The starting design is a nanobody modelled against a DUF4440 domain-containing protein from Pseudomonas.

Target sequence: MQSGEPQQVAALYSDDAILLPTLSSKPRLTAESRIDYFKGFLSKQPSGVLNTYHVTQGCNMVNLSGLYTFTFARTGEKVPARYSFTYRLDAGHWLIHSHHSSLLPGS

Starting nanobody: QVQLVESGGGLVQPGGSLRLSCAASRSISSVYPMGWYRQAPGKERESVASHGIGGRTYYADSVKGRFTISRDNAKNTVYLQMNSLKPEDTAVYYCTTHSPVDFARSWGQGTQVTVSS

Structure prediction before any mutation:
């Protein structure tokens, strides 16, 4: 069983989540579109490290922003990037409501 | 991938207490959400308590004031202190965590809690 199945990754996001991924120009605004993105992304066998993080708390939302690096096992490529996650508490579940990821400039 | 191992379950009388532990196989960043779910026979798995990003906690209405979640990052362990237990709390309790870079939610194998006379 794969821990990286596209549907399982997409389930970490709320139904109305906004994914702006580093490796696609297309915003992913539906569960189907996010699953489609992760099919391609996961096929590269990615692993990730949170390099830095900054947390801002609201009532039912928490923002986590910083730098992370993905390494793709199939190619050995490393992709350093900036991220911003907004987590929302939905009926007892902390789900990603917004995720923006972009390449580090000049990297 | 993180492996999670729950312990501390058992049989207890109504009004009793149990402390569940969930040990992680490696260091887990304090920003990773961790939590407890439970599943009674024939029912869906439900969220019980969570220790979220920034230390924000959540409790299901059915357990508020009776259950307390806590986290010891030095031991890579999250705890659920369960007081004033009721027969309705009988379930298998699962520990969970996820990180956006781990590409999956990790679950433990579960520990049985049975509350009966």
């Amino acid at each position: 069983m794969q821990s990286g199945e596209p549907q399982q990754v997409a389930a970490l996001y709320s139904d109305d989540a906004i994914l702006l991924p580093t490796l696609s120009s297309k915003p992913r605004l539906t569960a189907e579109s996010r699953i489609d993105y992760f099919k391609g992304f996961l096929s590269k066998q990615p692993s990730g490290v949170l390099n830095t993080y900054h947390v801002t708390q609201g009532c039912n939302m928490v923002n986590l922003s910083g730098l992370y690096t993905f390494t793709f096992a199939r190619t050995g490529e490393k992709v350093p990037a900036r991220y911003s996650f907004t987590y929302r508490l939905d009926a007892g579940h902390w789900l990603i409501h917004s995720h923006h990821s972009s390449l580090l400039p000049g990297s | 991938q993180v492996q999670l191992v729950e312990s501390g379950g058992g049989l207890v009388q109504p009004g009793g207490s149990l402390r569940l532990s969930c040990a992680a196989s490696r260091s887990i960043s304090s920003v990773y959400p961790m939590g407890w779910y439970r599943q009674a026979p024939g029912k869906e798995r439900e969220s019980v308590a969570s220790h979220g990003i920034g230390g924000r906690t959540y409790y299901a209405d059915s357990v508020k004031g009776r259950f307390t979640i806590s986290r010891d990052n030095a031991k890579n362990t999250v705890y659920l202190q369960m007081n004033s237990l009721k027969p309705e709390d009988t379930a298998v309790y699962y520990c969970t965590t996820h990180s956006p870079v781990d590409f999956a939610r990790s679950w433990g194998q579960g520990t049985q809690v049975t509350v009966s006379s």

All structures and binding outcomes here come from computation, not measurement. Residues are numbered sequentially along each chain, without an antibody scheme.

The nanobody lies across a largely hydrophobic face of the target's strands. In CDR1, V31 touches target Y53 and L64. In CDR2, I53 sits among target V55, V62, L64 and Y87, while Y58 covers target L89 and G92. Binder Y37, S47 and S50 hydrogen-bond to target H93, the G92 backbone and W94, respectively. From CDR3, F103 reaches target P46, F70 and the helical residues V9, F41 and L42. This design is the first template, the running best on which edits are made.

## Round 1: A104G

A104G leaves predicted binding about the same, and the template stays. This CDR3 alanine only grazes target S3 and L12, and glycine still brushes L12, so the methyl group appears dispensable.

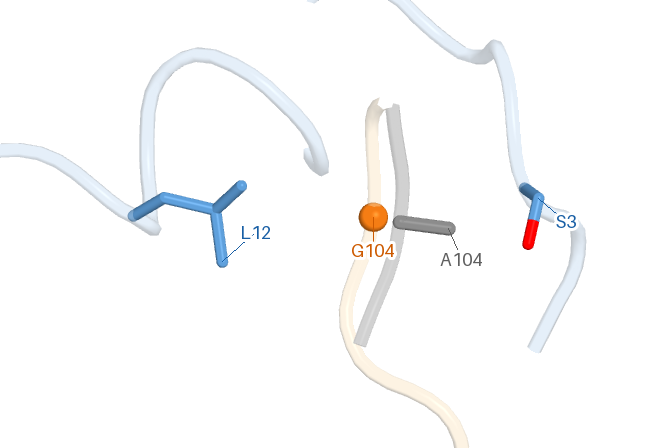
A104G near target S3 and L12, with the old side chain gray, the new orange and target residues blue. These views use one predicted model apiece and draw its polar contacts as dashes; the text counts only contacts that most of the models share.

## Round 2: G54M/R56I/H98R/V101A

G54M/R56I/H98R/V101A is computed to be strongly unfavorable and is dropped. In the template, G54 and R56 of CDR2 hydrogen-bond to the target's Q57–C59 stretch, while H98 and V101 of CDR3 meet mostly hydrophobic residues. The variant cannot be placed reliably, and no single edit can be blamed.

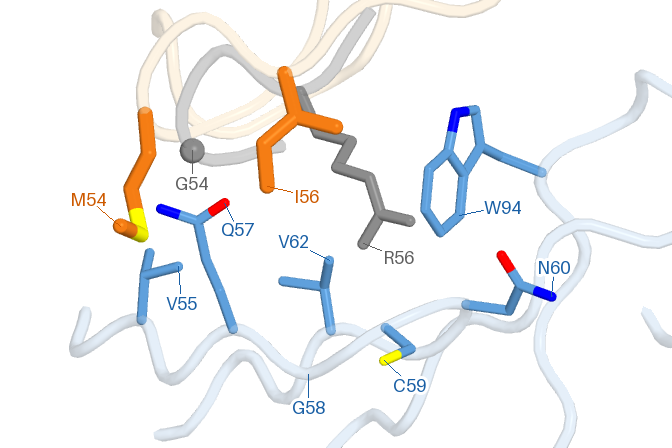
R56I and G54M laid onto the template pose, near target V55, Q57, C59 and W94.

## Round 3: R56I

R56I alone gives a better predicted binder and becomes the template. Arginine hydrogen-bonds to the backbone of target G58 and C59, whereas isoleucine lies against Q57 and V62, keeping contact with W94. Nonpolar packing apparently outweighs the loss of those bonds and of the one from binder G54 to target Q57.

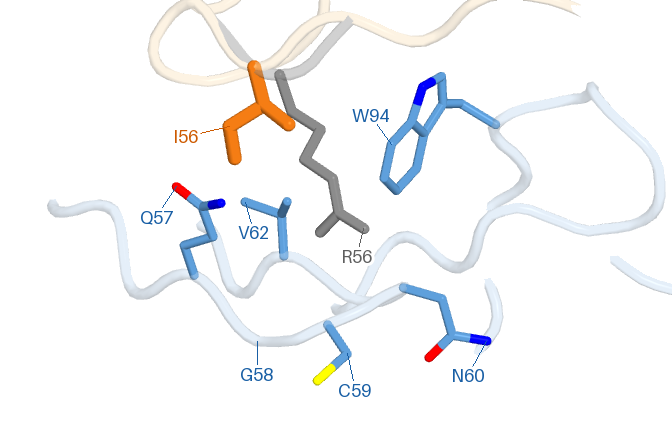
R56I beside target Q57, G58, C59, V62 and W94.

## Round 4: R26K

R26K is computed to be neutral and is not kept. Neither basic side chain steadily engages the target from this CDR1 position.

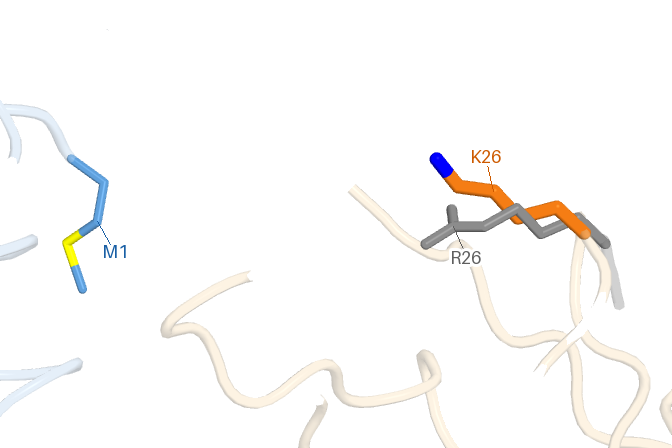
R26K shown with target M1.

## Round 5: R26H/Y58F/F103I/R105G

R26H/Y58F/F103I/R105G yields a poorer predicted binder, so the template stands. Binder R26 and R105 have little contact to lose, but Y58 sheds its hydroxyl and F103 loses the ring that meets target F41 and F70. That aromatic packing may matter, although the combined edits and an uncertain pose leave the cause open.

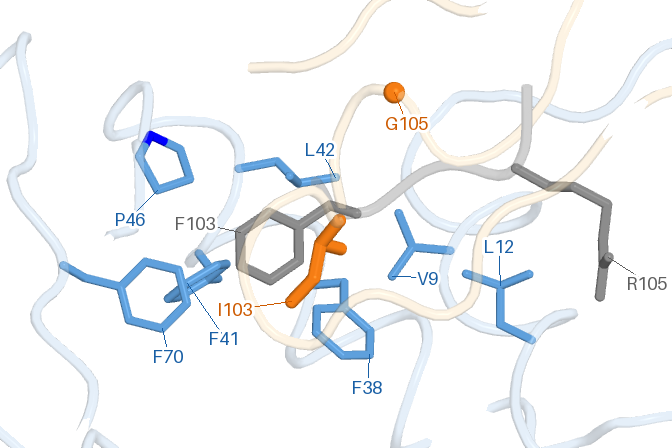
F103I and R105G with target V9, L12, F41, P46 and F70.

## Round 6: G54Y

G54Y is computed to be highly unfavorable and is discarded. The CDR2 glycine only skims target V55, and the variant has no dependable pose. The site may lack room for a ring, or the loop may need glycine's backbone freedom.

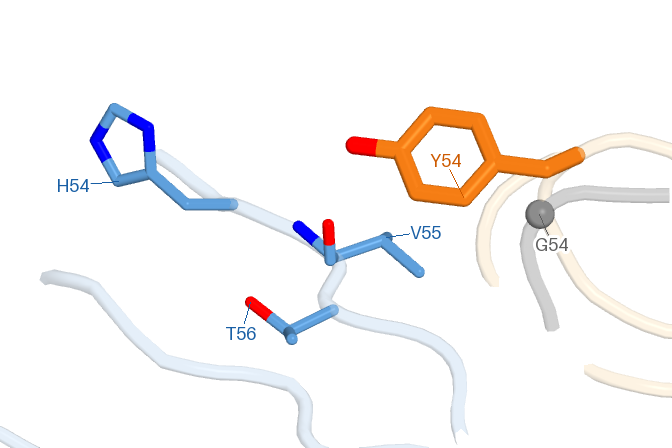
G54Y laid onto the template pose, near target H54, V55 and T56.

## Round 7: Y58G/H98N/V101W/F103H

With Y58G/H98N/V101W/F103H, the nanobody is a far poorer predicted binder, and the template is retained. The edits remove the ring covering target L89, shorten the side chain by target Y87, add bulk by target L50 and put a polar ring near target F41. Any could contribute, and no trustworthy pose distinguishes them.

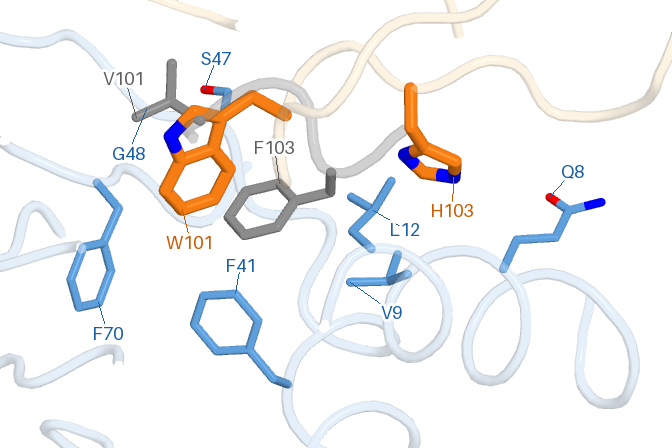
V101W and F103H with target V9, F41, G48 and F70.

## Round 8: Y32F/S50L/I53T/Y58F

Y32F/S50L/I53T/Y58F is computed to be very unfavorable and is set aside. Leucine cannot reproduce the side-chain hydrogen bond from binder S50 to target W94, and threonine brings polarity to the patch of target V55, V62 and Y87. Both are plausible costs, but neither is isolated and the pose is unresolved.

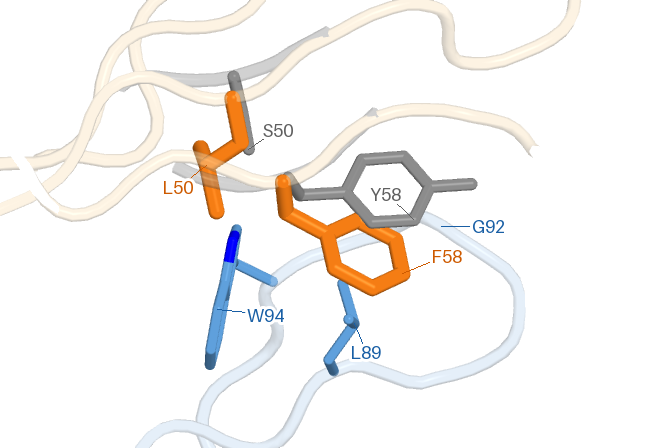
Y58F and S50L laid onto the template pose, beside target L89, G92 and W94.

## Round 9: P33I

P33I is computed to be favorable and joins the template. The CDR1 proline makes no lasting contact, whereas isoleucine reaches target Y87 and W94, probably supplying nonpolar surface that suits their rings. Nearby, binder V31 gains target L50, and binder P100 gains target L64 and Y87, while binder H98 leaves Y87.

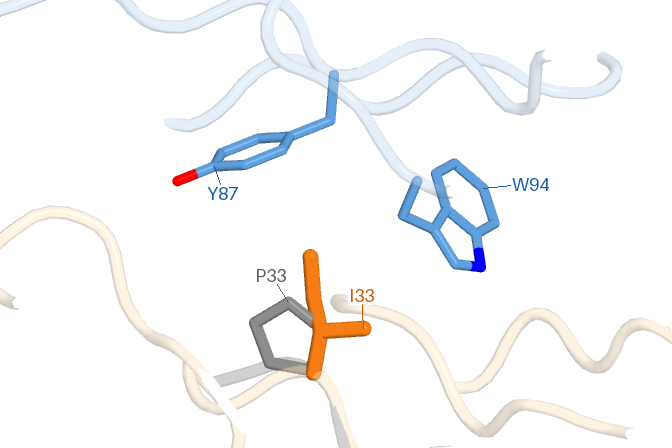
P33I beside target Y87 and W94.

## Round 10: A104G

On the new template, A104G again makes no appreciable predicted difference and is left out. Light contact with target L12 persists, and a hydrogen bond from binder R105 to the target W94 backbone disappears without evident cost.

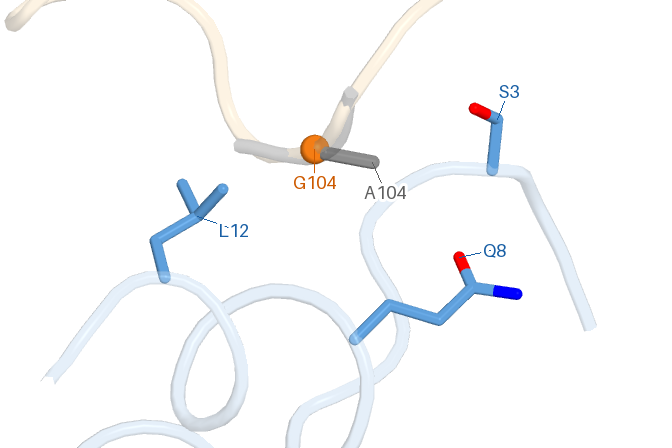
A104G near target S3, Q8 and L12.

## Round 11: V31F

V31F gives a comparable predicted binder, so valine stays. Both side chains rest on target L50, Y53 and L64, suggesting that this patch accepts a larger hydrophobic CDR1 residue without rewarding it.

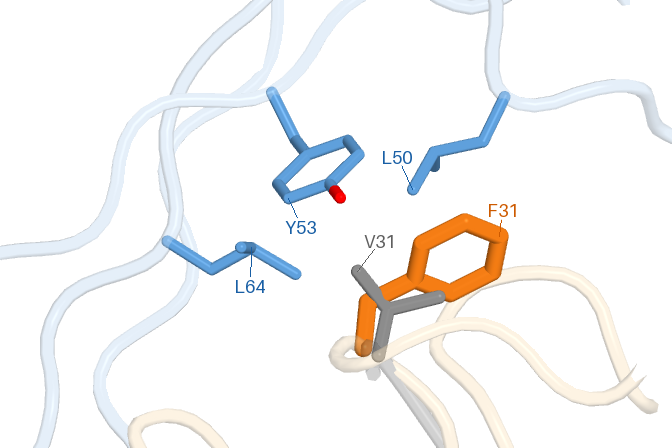
V31F against target L50, Y53 and L64.

## Round 12: V101A

V101A is computed to be roughly neutral and is not adopted. Alanine keeps the CDR3 contacts with target G48 and L50 and adds V49. Binder F103 gains target S47, while binder S30 loses a hydrogen bond to target Y53, changes that may offset each other.

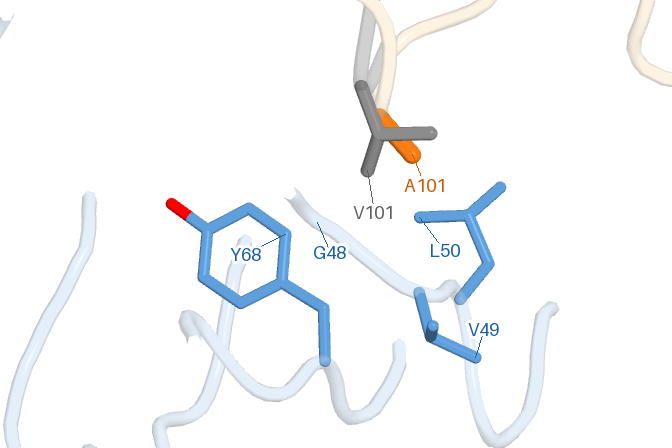
V101A beside target G48, V49, L50 and Y68.

## Round 13: Y58V

Y58V makes a much poorer predicted binder and is rejected. Valine still touches target L89 but no longer reaches G92. Binder S47 also loses its packing on target G92, and binder I56 on target V62. The ring thus seems to support neighboring contacts, and a new hydrogen bond from binder H98 to target Y87 does not compensate.

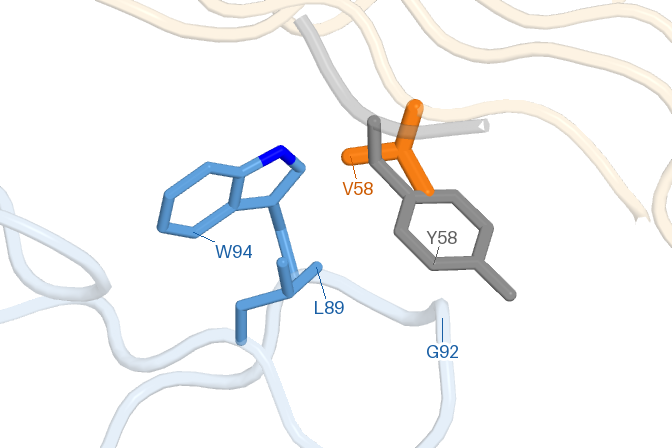
Y58V with target L89, G92 and W94.

## Round 14: Y32D/S99G/V101I/D102Q

Y32D/S99G/V101I/D102Q is a better predicted binder and becomes the template. In CDR3, I101 adds target V49 to valine's contacts, and H98 now packs against target W94 and hydrogen-bonds to its backbone, a bond that binder R105 loses. Binder positions 32, 99 and 102 make little or no contact before or after. No edit can be credited alone, especially as A101 also reaches target V49 without benefit.

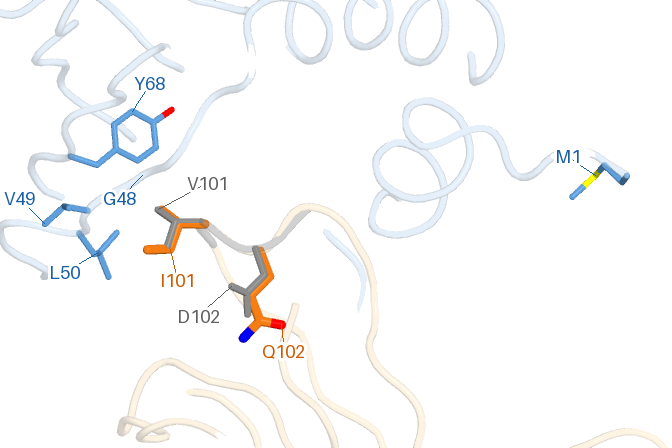
V101I and D102Q with target M1, G48, V49, L50 and Y68.

## Round 15: S30G/V31P/G52S/G54L

S30G/V31P/G52S/G54L is computed to be sharply unfavorable and is not carried forward. Binder P31 keeps valine's partners, S52 presses on target W94, and L54 meets target V55 and Q57. However, the S30 hydrogen bond to target Y53 is gone, binder I53 leaves target Y87, and binder H98 stops packing on target W94. Replacing the CDR2 glycines may disturb the fit, though their effect is not isolated.

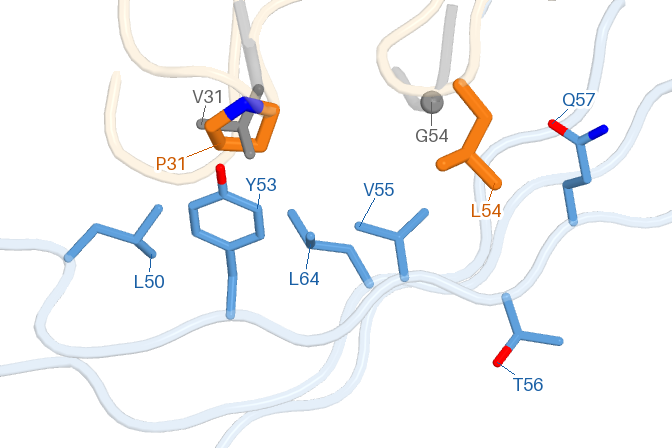
V31P and G54L with target L50, Y53, V55, Q57 and L64.

## Round 16: V31R/I53F/Y58A/G99A

V31R/I53F/Y58A/G99A produces a far poorer predicted binder, leaving the template unchanged. Binder R31 and F53 both lose target L64, F53 also loses target V55, and A58 falls short of target G92. The hydrogen bonds from binder S30 to target Y53 and binder H98 to target W94 vanish too. Removing the Y58 ring echoes round 13, but the other edits may share the cost.

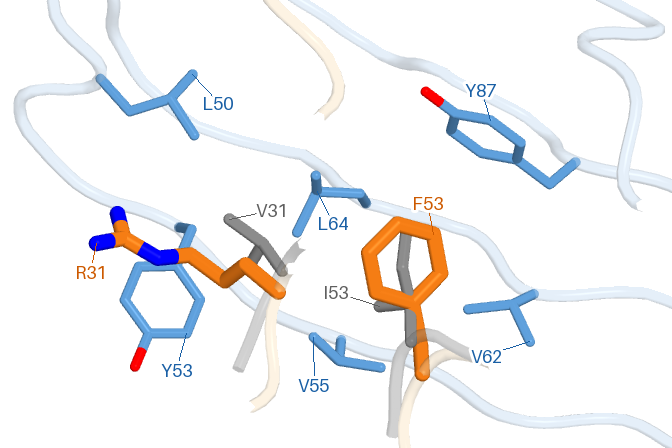
I53F and V31R with target L50, Y53, V55, V62, L64 and Y87.

## The final design

The best design is that of round 14, carrying Y32D/P33I/R56I/S99G/V101I/D102Q. It is a far better predicted binder than the start, with a confidently modelled interface.

Final nanobody: QVQLVESGGGLVQPGGSLRLSCAASRSISSVDIMGWYRQAPGKERESVASHGIGGITYYADSVKGRFTISRDNAKNTVYLQMNSLKPEDTAVYYCTTHGPIQFARSWGQGTQVTVSS

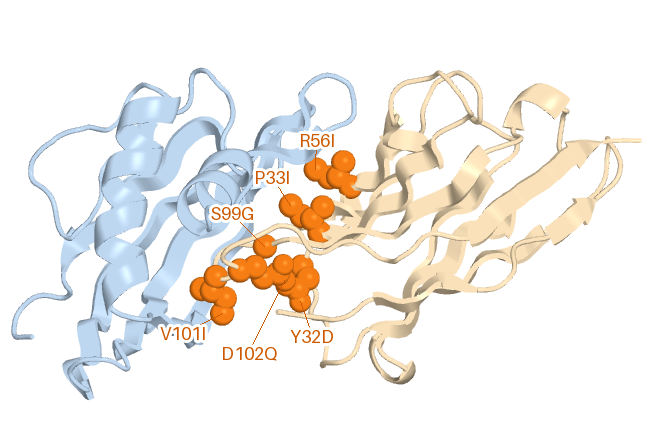
The final complex, with the target pale blue, the binder pale orange and side chains that differ from the start as orange spheres.

The predictions favor branched hydrophobic side chains around target V62, Y87 and W94. Binder I33 and I56 each help as single edits, and I53 shares their patch. The ring of binder Y58 appears important over target L89 and G92. Binder F103 sits among the target's aromatic residues, and S30, Y37, S47, S50 and H98 supply hydrogen bonds, although none of these is tested alone.

Binder position 31 accepts valine or phenylalanine, and position 101 accepts alanine, valine or isoleucine, while the single edits at 26 and 104 change little. The predictions argue against shrinking Y58 or placing bulk at G54 and, more tentatively, against replacing I53 or F103.